An exposed β-strand beside a helix poses a mixed chemical problem. A binder must replace the water around polar backbone groups, cover nonpolar side chains and accommodate the charges scattered among them. The site here belongs to a bacterial ferrous iron transporter FeoA-like domain-containing protein.

The target sequence is: MVRTTVSLSELPEGSTATIRDIDSLSPTSQRLLDMGFVPGTSIRAVKKAPMGDPTTFEIRGYQVGLRRSESSLIDVEINPDDR

The starting design is a 94-residue minibinder: QLAPNETELYLRSKDGRKYSQIIEFLDDGRVASEIENLNSDDNDGLFWVIPIIREDGNIVALHLTVFDKDDEYEFRIVNDPKDPVKVLSIEALN

Predicted starting complex, target first:
């Protein structure tokens, strides 16, 4: 199975993906990890602002707003949708 | 200037941090938001989380956490269940 890994910042509006990795070198990354942004967690791009940044995501049933500087720290895997 | 499904919140923490947030209430019951830093510093490490509190399918409150560098500030927003754009109260928890 070929899996497509992209930056969370590139996840299209309306798309869902699974977190694969997070760059842990920044204080923001550590905060996100503590909140449960960990590999295996599902995340959805809910709405991008008109200028393309920030993006509101849904994770674990709640909404989170990230700018590209935060969302680019996270790699996600886009799998074929569940069938 | 705001769309009918948007509300603008002015947020002040107890130690004086200030933000402006526009919340858009989407047709599927989710929200989208943008925040403006009204302090004199940069936006590095600034992001936010909004758990939605529901009762009988209606949004009754939002629990906003603003993460700002090493700090976090919590706000409880109470919404009119009949029209979540109408905010009844905003309380800074810290």
């Amino acid at each position: 199975m070929v899996r497509t890994t992209v930056s969370l910042s590139e996840l299209p509006e309306g798309s869902t993906a699974t977190i694969r990795d997070i760059d842990s070198l920044s204080p923001t990354s550590q905060r996100l990890l503590d909140m449960g942004f960990v590999p295996g967690t599902s995340i959805r791009a809910v709405k991008k602002a008109p200028m393309g940044d920030p993006t509101t995501f849904e994770i674990r049933g709640y909404q989170v707003g990230l700018r590209r500087s935060e969302s680019s720290l996270i790699d996600v895997e886009i799998n074929p949708d569940d069938r | 200037q705001l769309a009918p499904n948007e509300t603008e919140l002015y947020l002040r923490s107890k130690d004086g941090r200030k933000y402006s947030q526009i919340i858009e209430f989407l047709d599927d019951g989710r929200v989208a938001s943008e925040i403006e830093n009204l302090n004199s510093d940069d936006n590095d490490g600034l992001f936010w989380v909004i758990p939605i509190i529901r009762e009988d399918g209606n949004i009754v409150a939002l629990h906003l956490t603003v993460f700002d560098k090493d700090d976090e500030y919590e706000f409880r927003i109470v919404n009119d269940p009949k029209d979540p754009v109408k905010v009844l109260s905003i309380e800074a928890l810290n």

Every structure and outcome below comes from computation, with nothing measured experimentally.

In the starting model, binder strand 4 pairs with the target strand at Q63 and G65, strand 3 lies across the neighboring surface, and the loop after strand 5 meets target R31. From here on, target residues are marked as such, and all others belong to the binder. Each mutant is made from the baseline, the best design so far, and compared with it.

The first mutant combines A32G, G45N and K69R. A32 rests against target K47, G45 grazes target E70, and the K69 backbone hydrogen-bonds to target R31. Under these changes, predicted affinity goes down sharply, and no reliable binding pose emerges. Glycine may loosen strand 3, or asparagine may strain its loop, but the effects cannot be separated.

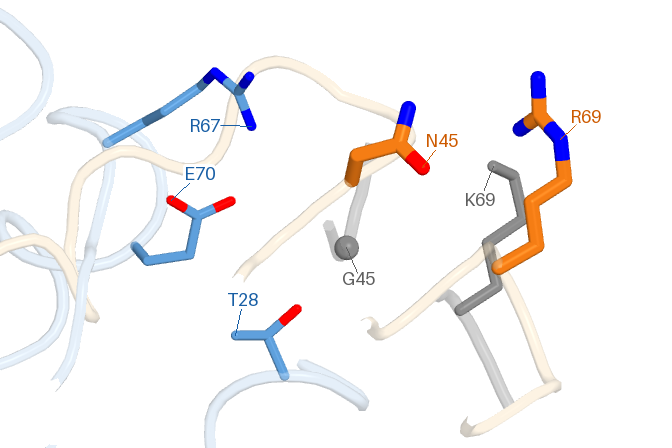
K69R and G45N are overlaid on the baseline pose near target T28, R67 and E70, with old side chains gray, new ones orange and target residues blue. Here and below, any dashes link polar atoms that lie close in one sampled model; a bond that most other predictions lack is treated as absent in the text.

W48Q and I50L alter strand 4. W48 covers target P54 and G65 and pairs with that glycine's backbone, while I50 pairs with target Q63. The changes are expected to weaken the complex greatly. The model cannot place this binder with confidence. Losing the broad indole ring, the strand-favoring branch of isoleucine, or both could undermine the pairing.

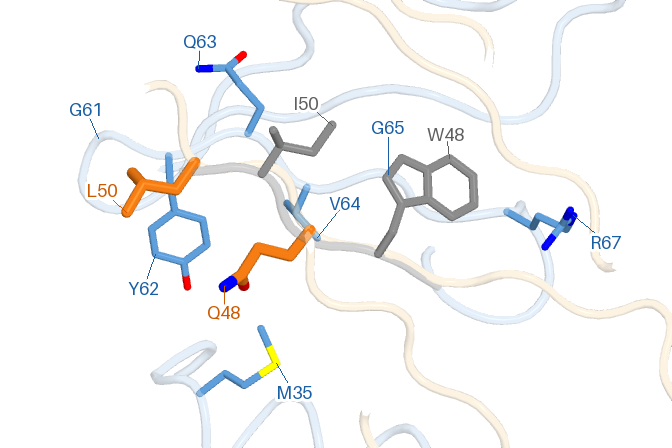
W48Q and I50L are overlaid on the baseline pose beside target Y62, Q63, V64 and G65.

The next mutant carries R30K, N43K and P51R. R30 forms a salt bridge with target E58 and touches target V46, Q63 and the similarly charged R44; N43 contacts target R67, and P51 target Y62. When these changes enter the baseline, predicted binding improves, and all three are carried forward. K30 keeps the salt bridge, K43 only brushes target R67, and R51 has no steady partner. Less repulsion from target R44 might contribute, but the contacts, mostly losses, offer no clear explanation.

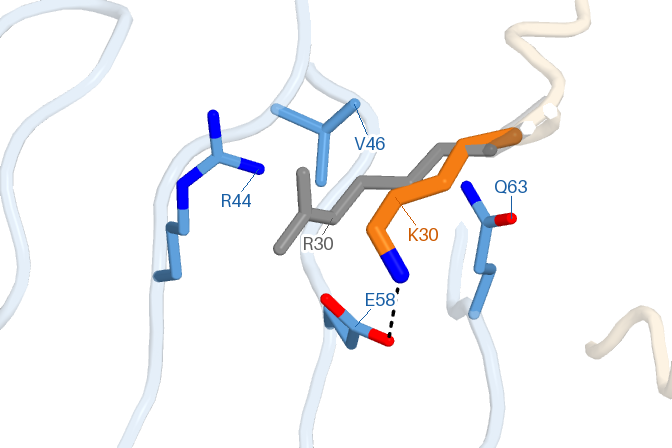
R30K is shown with target R44, V46, E58 and Q63.

D28Y replaces a loop aspartate that lightly touches target R44. This change weakens predicted affinity. The tyrosine finds no lasting contact, and V31 trades its hydrogen bond to target Q63 for packing. A carboxylate probably suits the nearby arginine better, since opposite charges attract even without close contact.

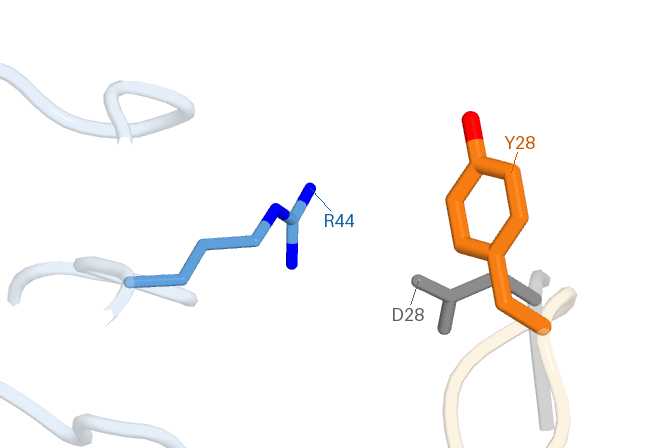
D28Y is shown with target R44.

F47V changes a strand 4 residue that lies against target R31, M35 and L66. Under F47V, computed affinity goes down. Valine reaches target M35, L66 and E70, but target R31 loses both this packing and its hydrogen bond from the D70 backbone. The larger ring appears better able to span the space between the target's strand and helix.

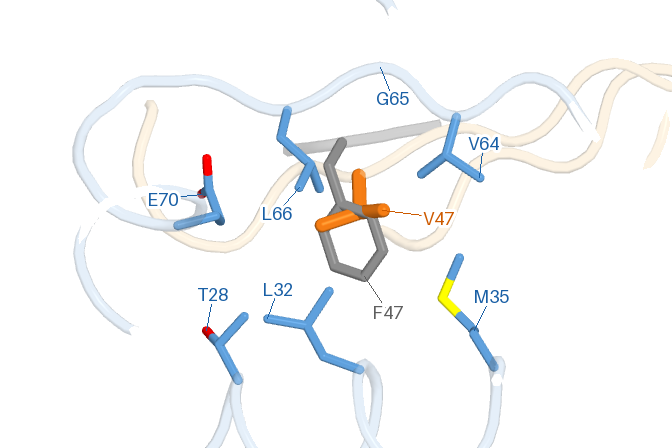
F47V is shown among target T28, L32, M35, L66 and E70.

E24Y comes with E72P. E24 forms a salt bridge with target K47, whereas E72 scarcely reaches target R31. The pair is expected to weaken the complex. Y24 lies against the lysine without balancing its charge, P72 has no stable contact, and the K69 backbone releases target R31. Either the missing charge pair or a proline-induced shift in the adjacent loop could be responsible.

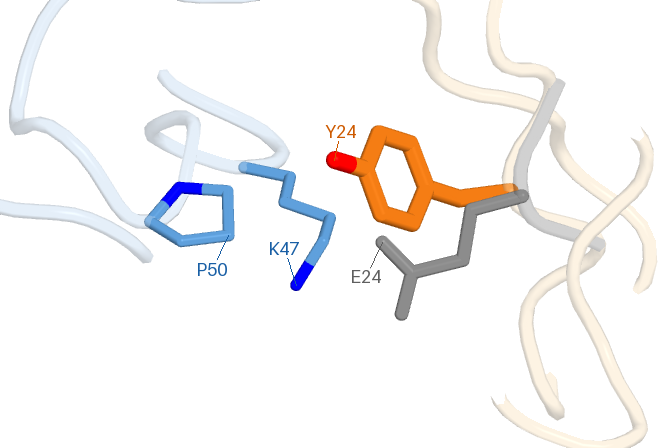
E24Y is shown with target K47 and P50.

K30Y puts an aromatic ring in place of the lysine paired with target E58. When it is introduced, modelled binding declines steeply. Y30 contacts target Q63 and hydrogen-bonds to its backbone, while strand 3 rearranges: V31 and S33 lose their backbone bonds to target Q63 and T56, and A32 leaves target K47. This displacement may matter more than the lost salt bridge.

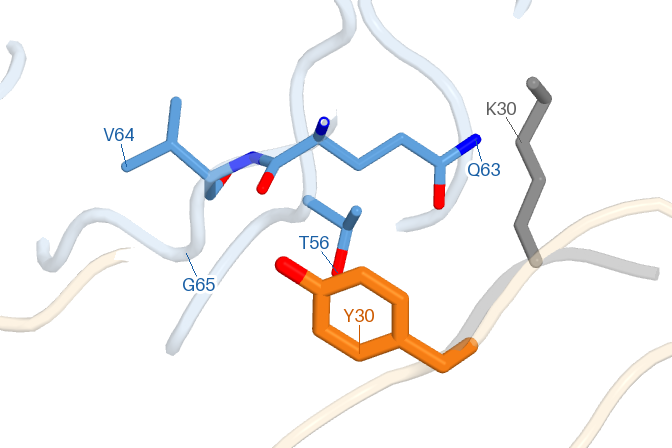
K30Y is shown near target T56, Q63, V64 and G65, with the old binder laid onto the new pose.

L26F and K30G change a leucine at the fringe of target V46 and K47, together with the lysine that meets target E58. The combination greatly weakens predicted affinity. G30 makes only glancing contacts, and F26 presses on target K47, which loses E24 and A32 as partners. The S33 bond to target T56 also disappears. Crowding by the new ring is plausible, although this mutant does not isolate it.

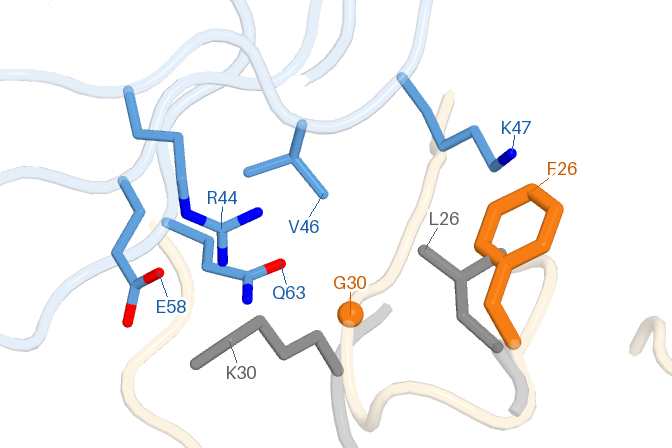
K30G and L26F are shown with target R44, V46, K47, E58 and Q63.

K30H and D71L replace that same partner of target E58 and an aspartate that now just skims target R31. Under these changes, predicted affinity holds steady, and the baseline is kept. H30 hydrogen-bonds to target E58 and touches target V46 and Q63, while L71 remains peripheral. A hydrogen bond seems an acceptable substitute for the charge pair.

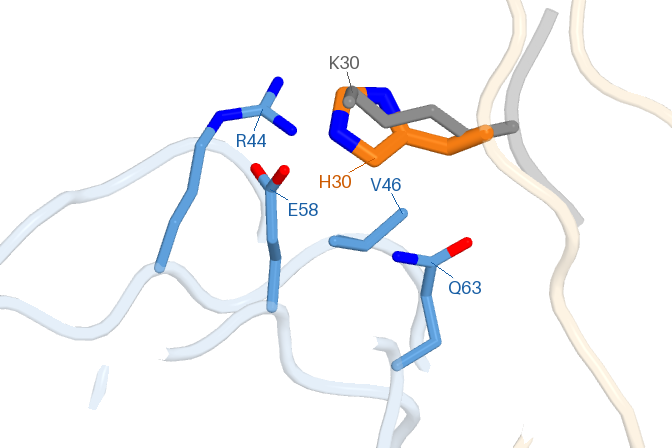
K30H is shown with target R44, V46, E58 and Q63.

R17N and I35L affect strands 2 and 3, where neither old residue holds a steady target contact in the current baseline. Together they are expected to strengthen the complex, and both are carried forward. Neither new residue gains a persistent contact, though K43 now settles against target R67. The benefit may be indirect, and the contacts do not establish its source.

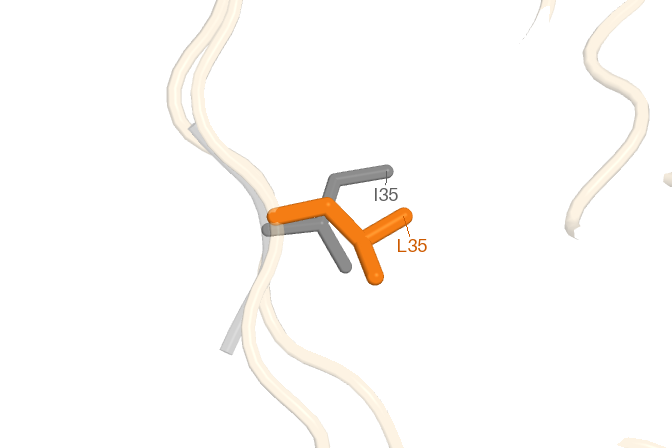
I35L is shown with no target residue close enough to draw.

Q21I replaces a strand 2 glutamine that has no regular contact with the target. When Q21I is introduced, predicted binding improves, and this mutant becomes the baseline. I21 also stays out of the interface. Elsewhere, the G45 backbone bonds to target E70 and W48 reaches target R67, although D44 approaches the like charge of target E70 and F47 leaves target M35. Isoleucine favors β-structure and may adjust the sheet that presents these residues.

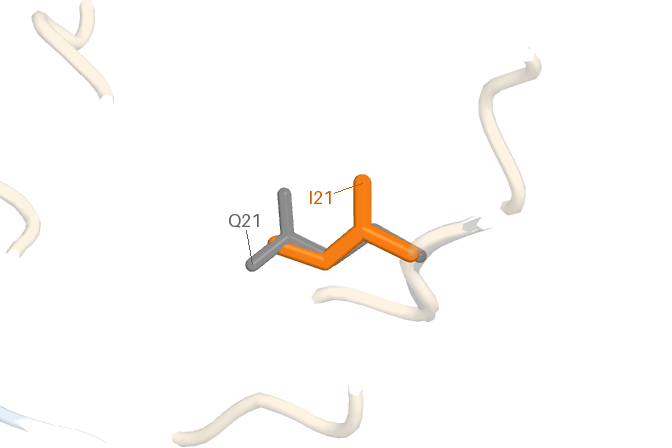
Q21I is shown without any target residue in drawing range.

L46F enlarges a strand 4 side chain that only brushes target R67 and E70. It is expected to leave the complex about as stable as before, so L46 stays. Phenylalanine is equally peripheral and probably buries little extra surface. A new salt bridge between E36 and target R67 brings no evident advantage.

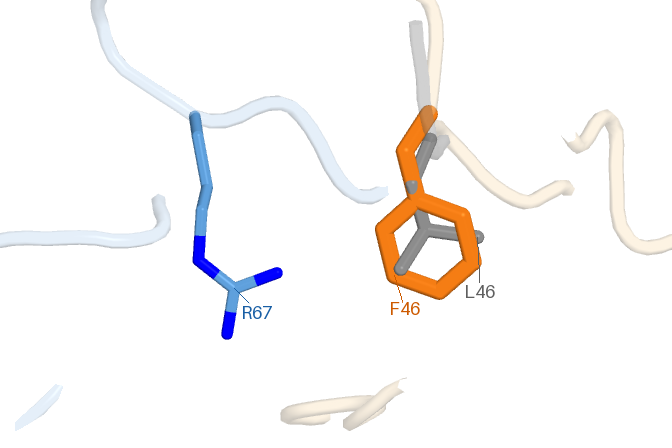
L46F is shown with target R67.

A32L, I50P and F67A arrive together. A32 touches target K47, I50 pairs with the backbone of target Q63, and F67 covers target R31 and M35. These changes severely weaken computed affinity. Binder L32 contacts target K47 and T56, but P50 loses the backbone bond, A67 hardly reaches the helix, and the E24 salt bridge disappears. Proline lacks an amide hydrogen and fits strands poorly, making it one likely contributor among several.

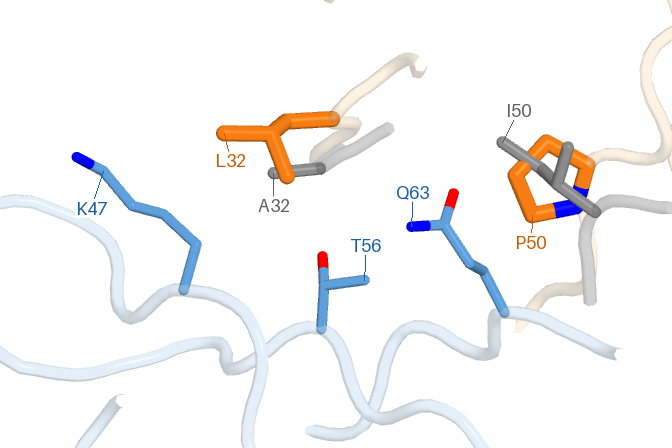
A32L and I50P are shown with target K47, T56 and Q63.

Another mutant combines L26I, F47Y and F67Y. L26 borders target V46 and K47, F47 now nestles among target T28, R31, L32 and L66, and F67 meets target R31 and M35. Under these changes, predicted affinity falls sharply, leaving no trustworthy pose. Burying hydroxyl groups without hydrogen-bond partners could be costly, though a contribution from L26I cannot be excluded.

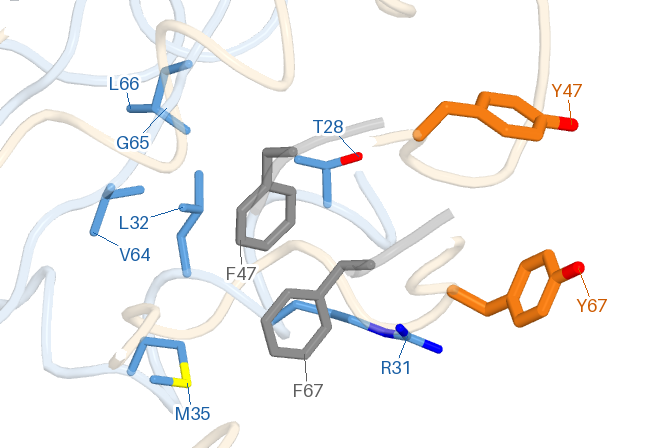
F47Y and F67Y are overlaid on the baseline pose near target T28, R31, L32, M35 and L66.

E34F and W48S alter two neighbors of target P54. E34 also touches target A49, and W48 lies over target G65 and R67. When both changes are introduced, modelled binding declines. F34 retains the glutamate's contacts, while S48 keeps the backbone bond to target G65 but none of the tryptophan's packing. This suggests that the indole adds something beyond strand pairing, although E34F may share the cost.

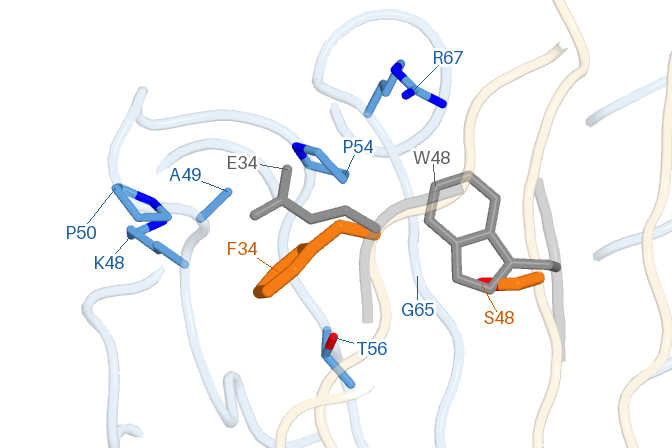
W48S and E34F are shown with target A49, P54, T56, G65 and R67.

S33T, F67G and D70E come next. The S33 and D70 backbones bond to target T56 and R31, respectively, and F67 rests on target R31 and M35. The set weakens predicted affinity. T33 preserves its bond, but binder G67 and E70 lose steady contact, and K69 also releases target R31. Exchanging a ring for flexible glycine may uncover the helix and loosen the following loop, though that change is not isolated.

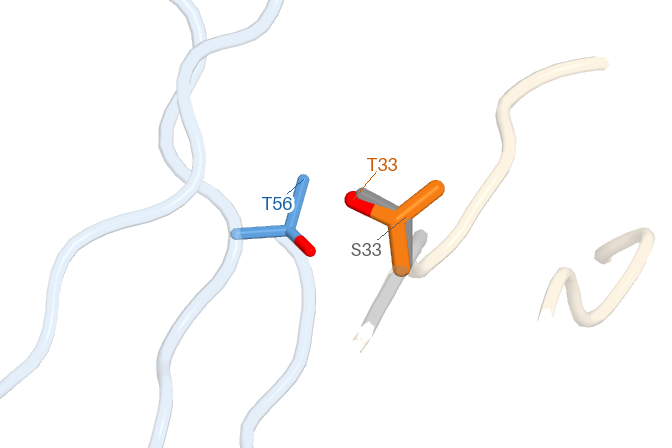
S33T is shown with target T56.

L35E is paired with V49W. The L35 backbone now bonds to target R67, and V49 fits among target M35, Y62 and V64. These changes are expected to weaken the complex drastically, and no dependable pose is found. Tryptophan may be too large for the valine's niche, while a new charge at position 35 could add strain of its own.

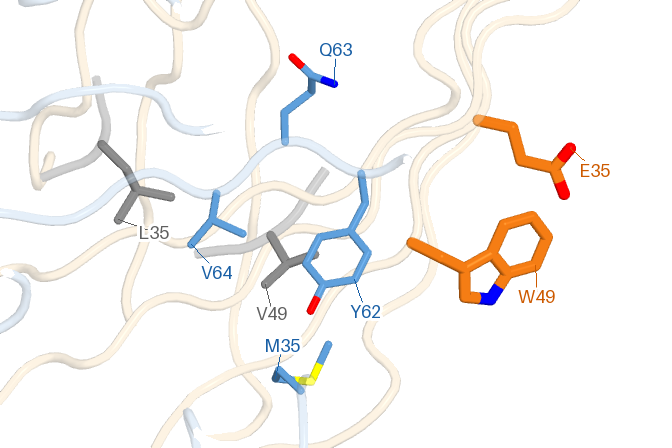
V49W and L35E are overlaid on the baseline pose beside target M35, Y62, Q63 and V64.

K69E reverses the charge of a loop residue whose backbone bonds to target R31. When it is introduced, predicted binding holds steady, and K69 is retained. Glutamate makes the same bond, presumably because a main-chain interaction depends little on side-chain charge.

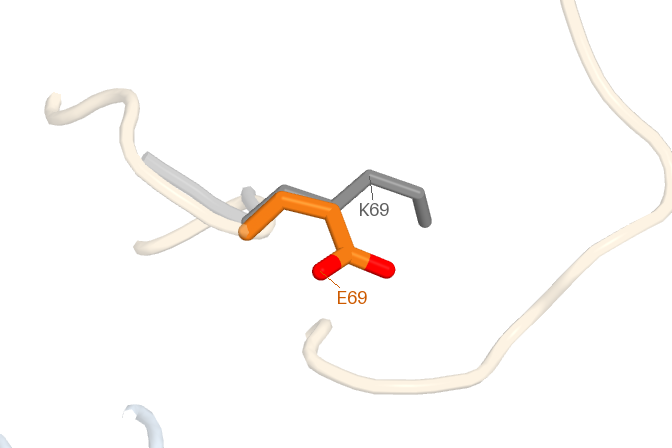
K69E is shown with no target residue near enough to appear.

K30G and K43N remove two lysines. K30 contacts target E58 and Q63, bridging to the former while now lying near target R44; K43 touches the similarly charged target R67. The pair leaves predicted affinity about as it is and is not adopted. G30 has no stable contact, and N43 still meets target R67. Reduced repulsion may offset the lost salt bridge. Glycine's tolerance here also points toward L26F in the earlier pairing, although the baselines differ.

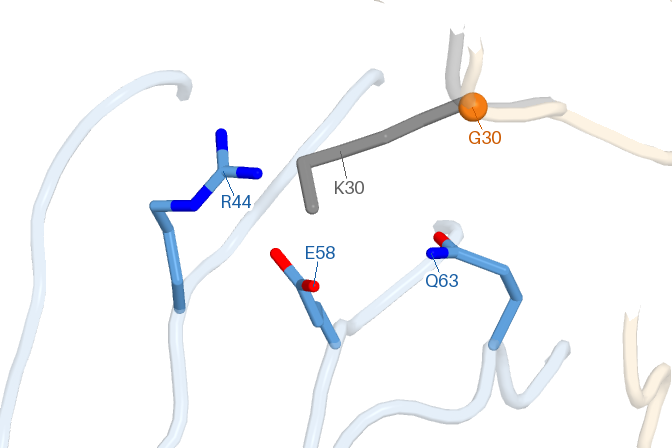
K30G is shown with target R44, E58 and Q63.

The best design overall carries R17N, Q21I, R30K, I35L, N43K and P51R. Its interface is confidently modelled, and it is predicted to bind far better than the starting design.

Its sequence is: QLAPNETELYLRSKDGNKYSIIIEFLDDGKVASELENLNSDDKDGLFWVIRIIREDGNIVALHLTVFDKDDEYEFRIVNDPKDPVKVLSIEALN

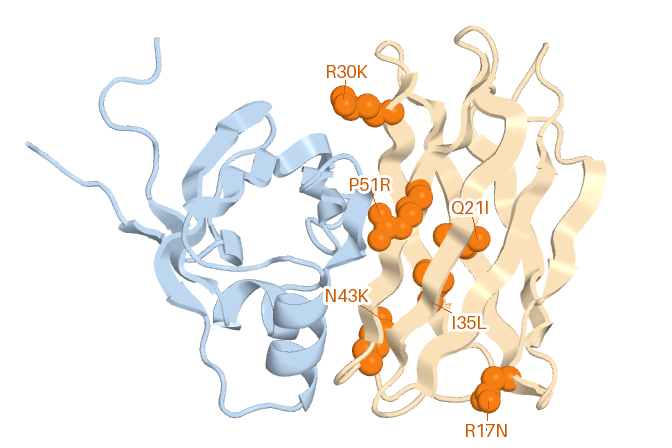
The whole final complex shows the target in pale blue and the binder in pale orange, with side chains that differ from the start as orange spheres.

The predictions favor a binder that pairs its backbone at positions 48 and 50 with target G65 and Q63, then surrounds that pairing with well-fitted nonpolar groups. These are a broad ring at 48 over target P54, a compact valine at 49 among target M35, Y62 and V64, and phenylalanines at 47 and 67 against the helix bearing target R31. Of these positions, only 47 is changed alone, so the other preferences are less certain.

Around this core, the models favor acidic residues at 24 and 28 facing target K47 and R44, along with backbone bonds from position 33 to target T56 and from positions 69 to 71 to target R31. Position 30 accepts lysine and, alongside other changes, histidine or glycine, while 69 accepts either charge. Residues outside the interface matter too, as isoleucine at 21 shows. The predictions argue against tyrosine at 28 or 30 and valine at 47. More tentatively, they discourage proline in the paired strand, extra bulk at 26 or 49, hydroxyls on the two phenylalanines, and removal of the rings at 48 and 67.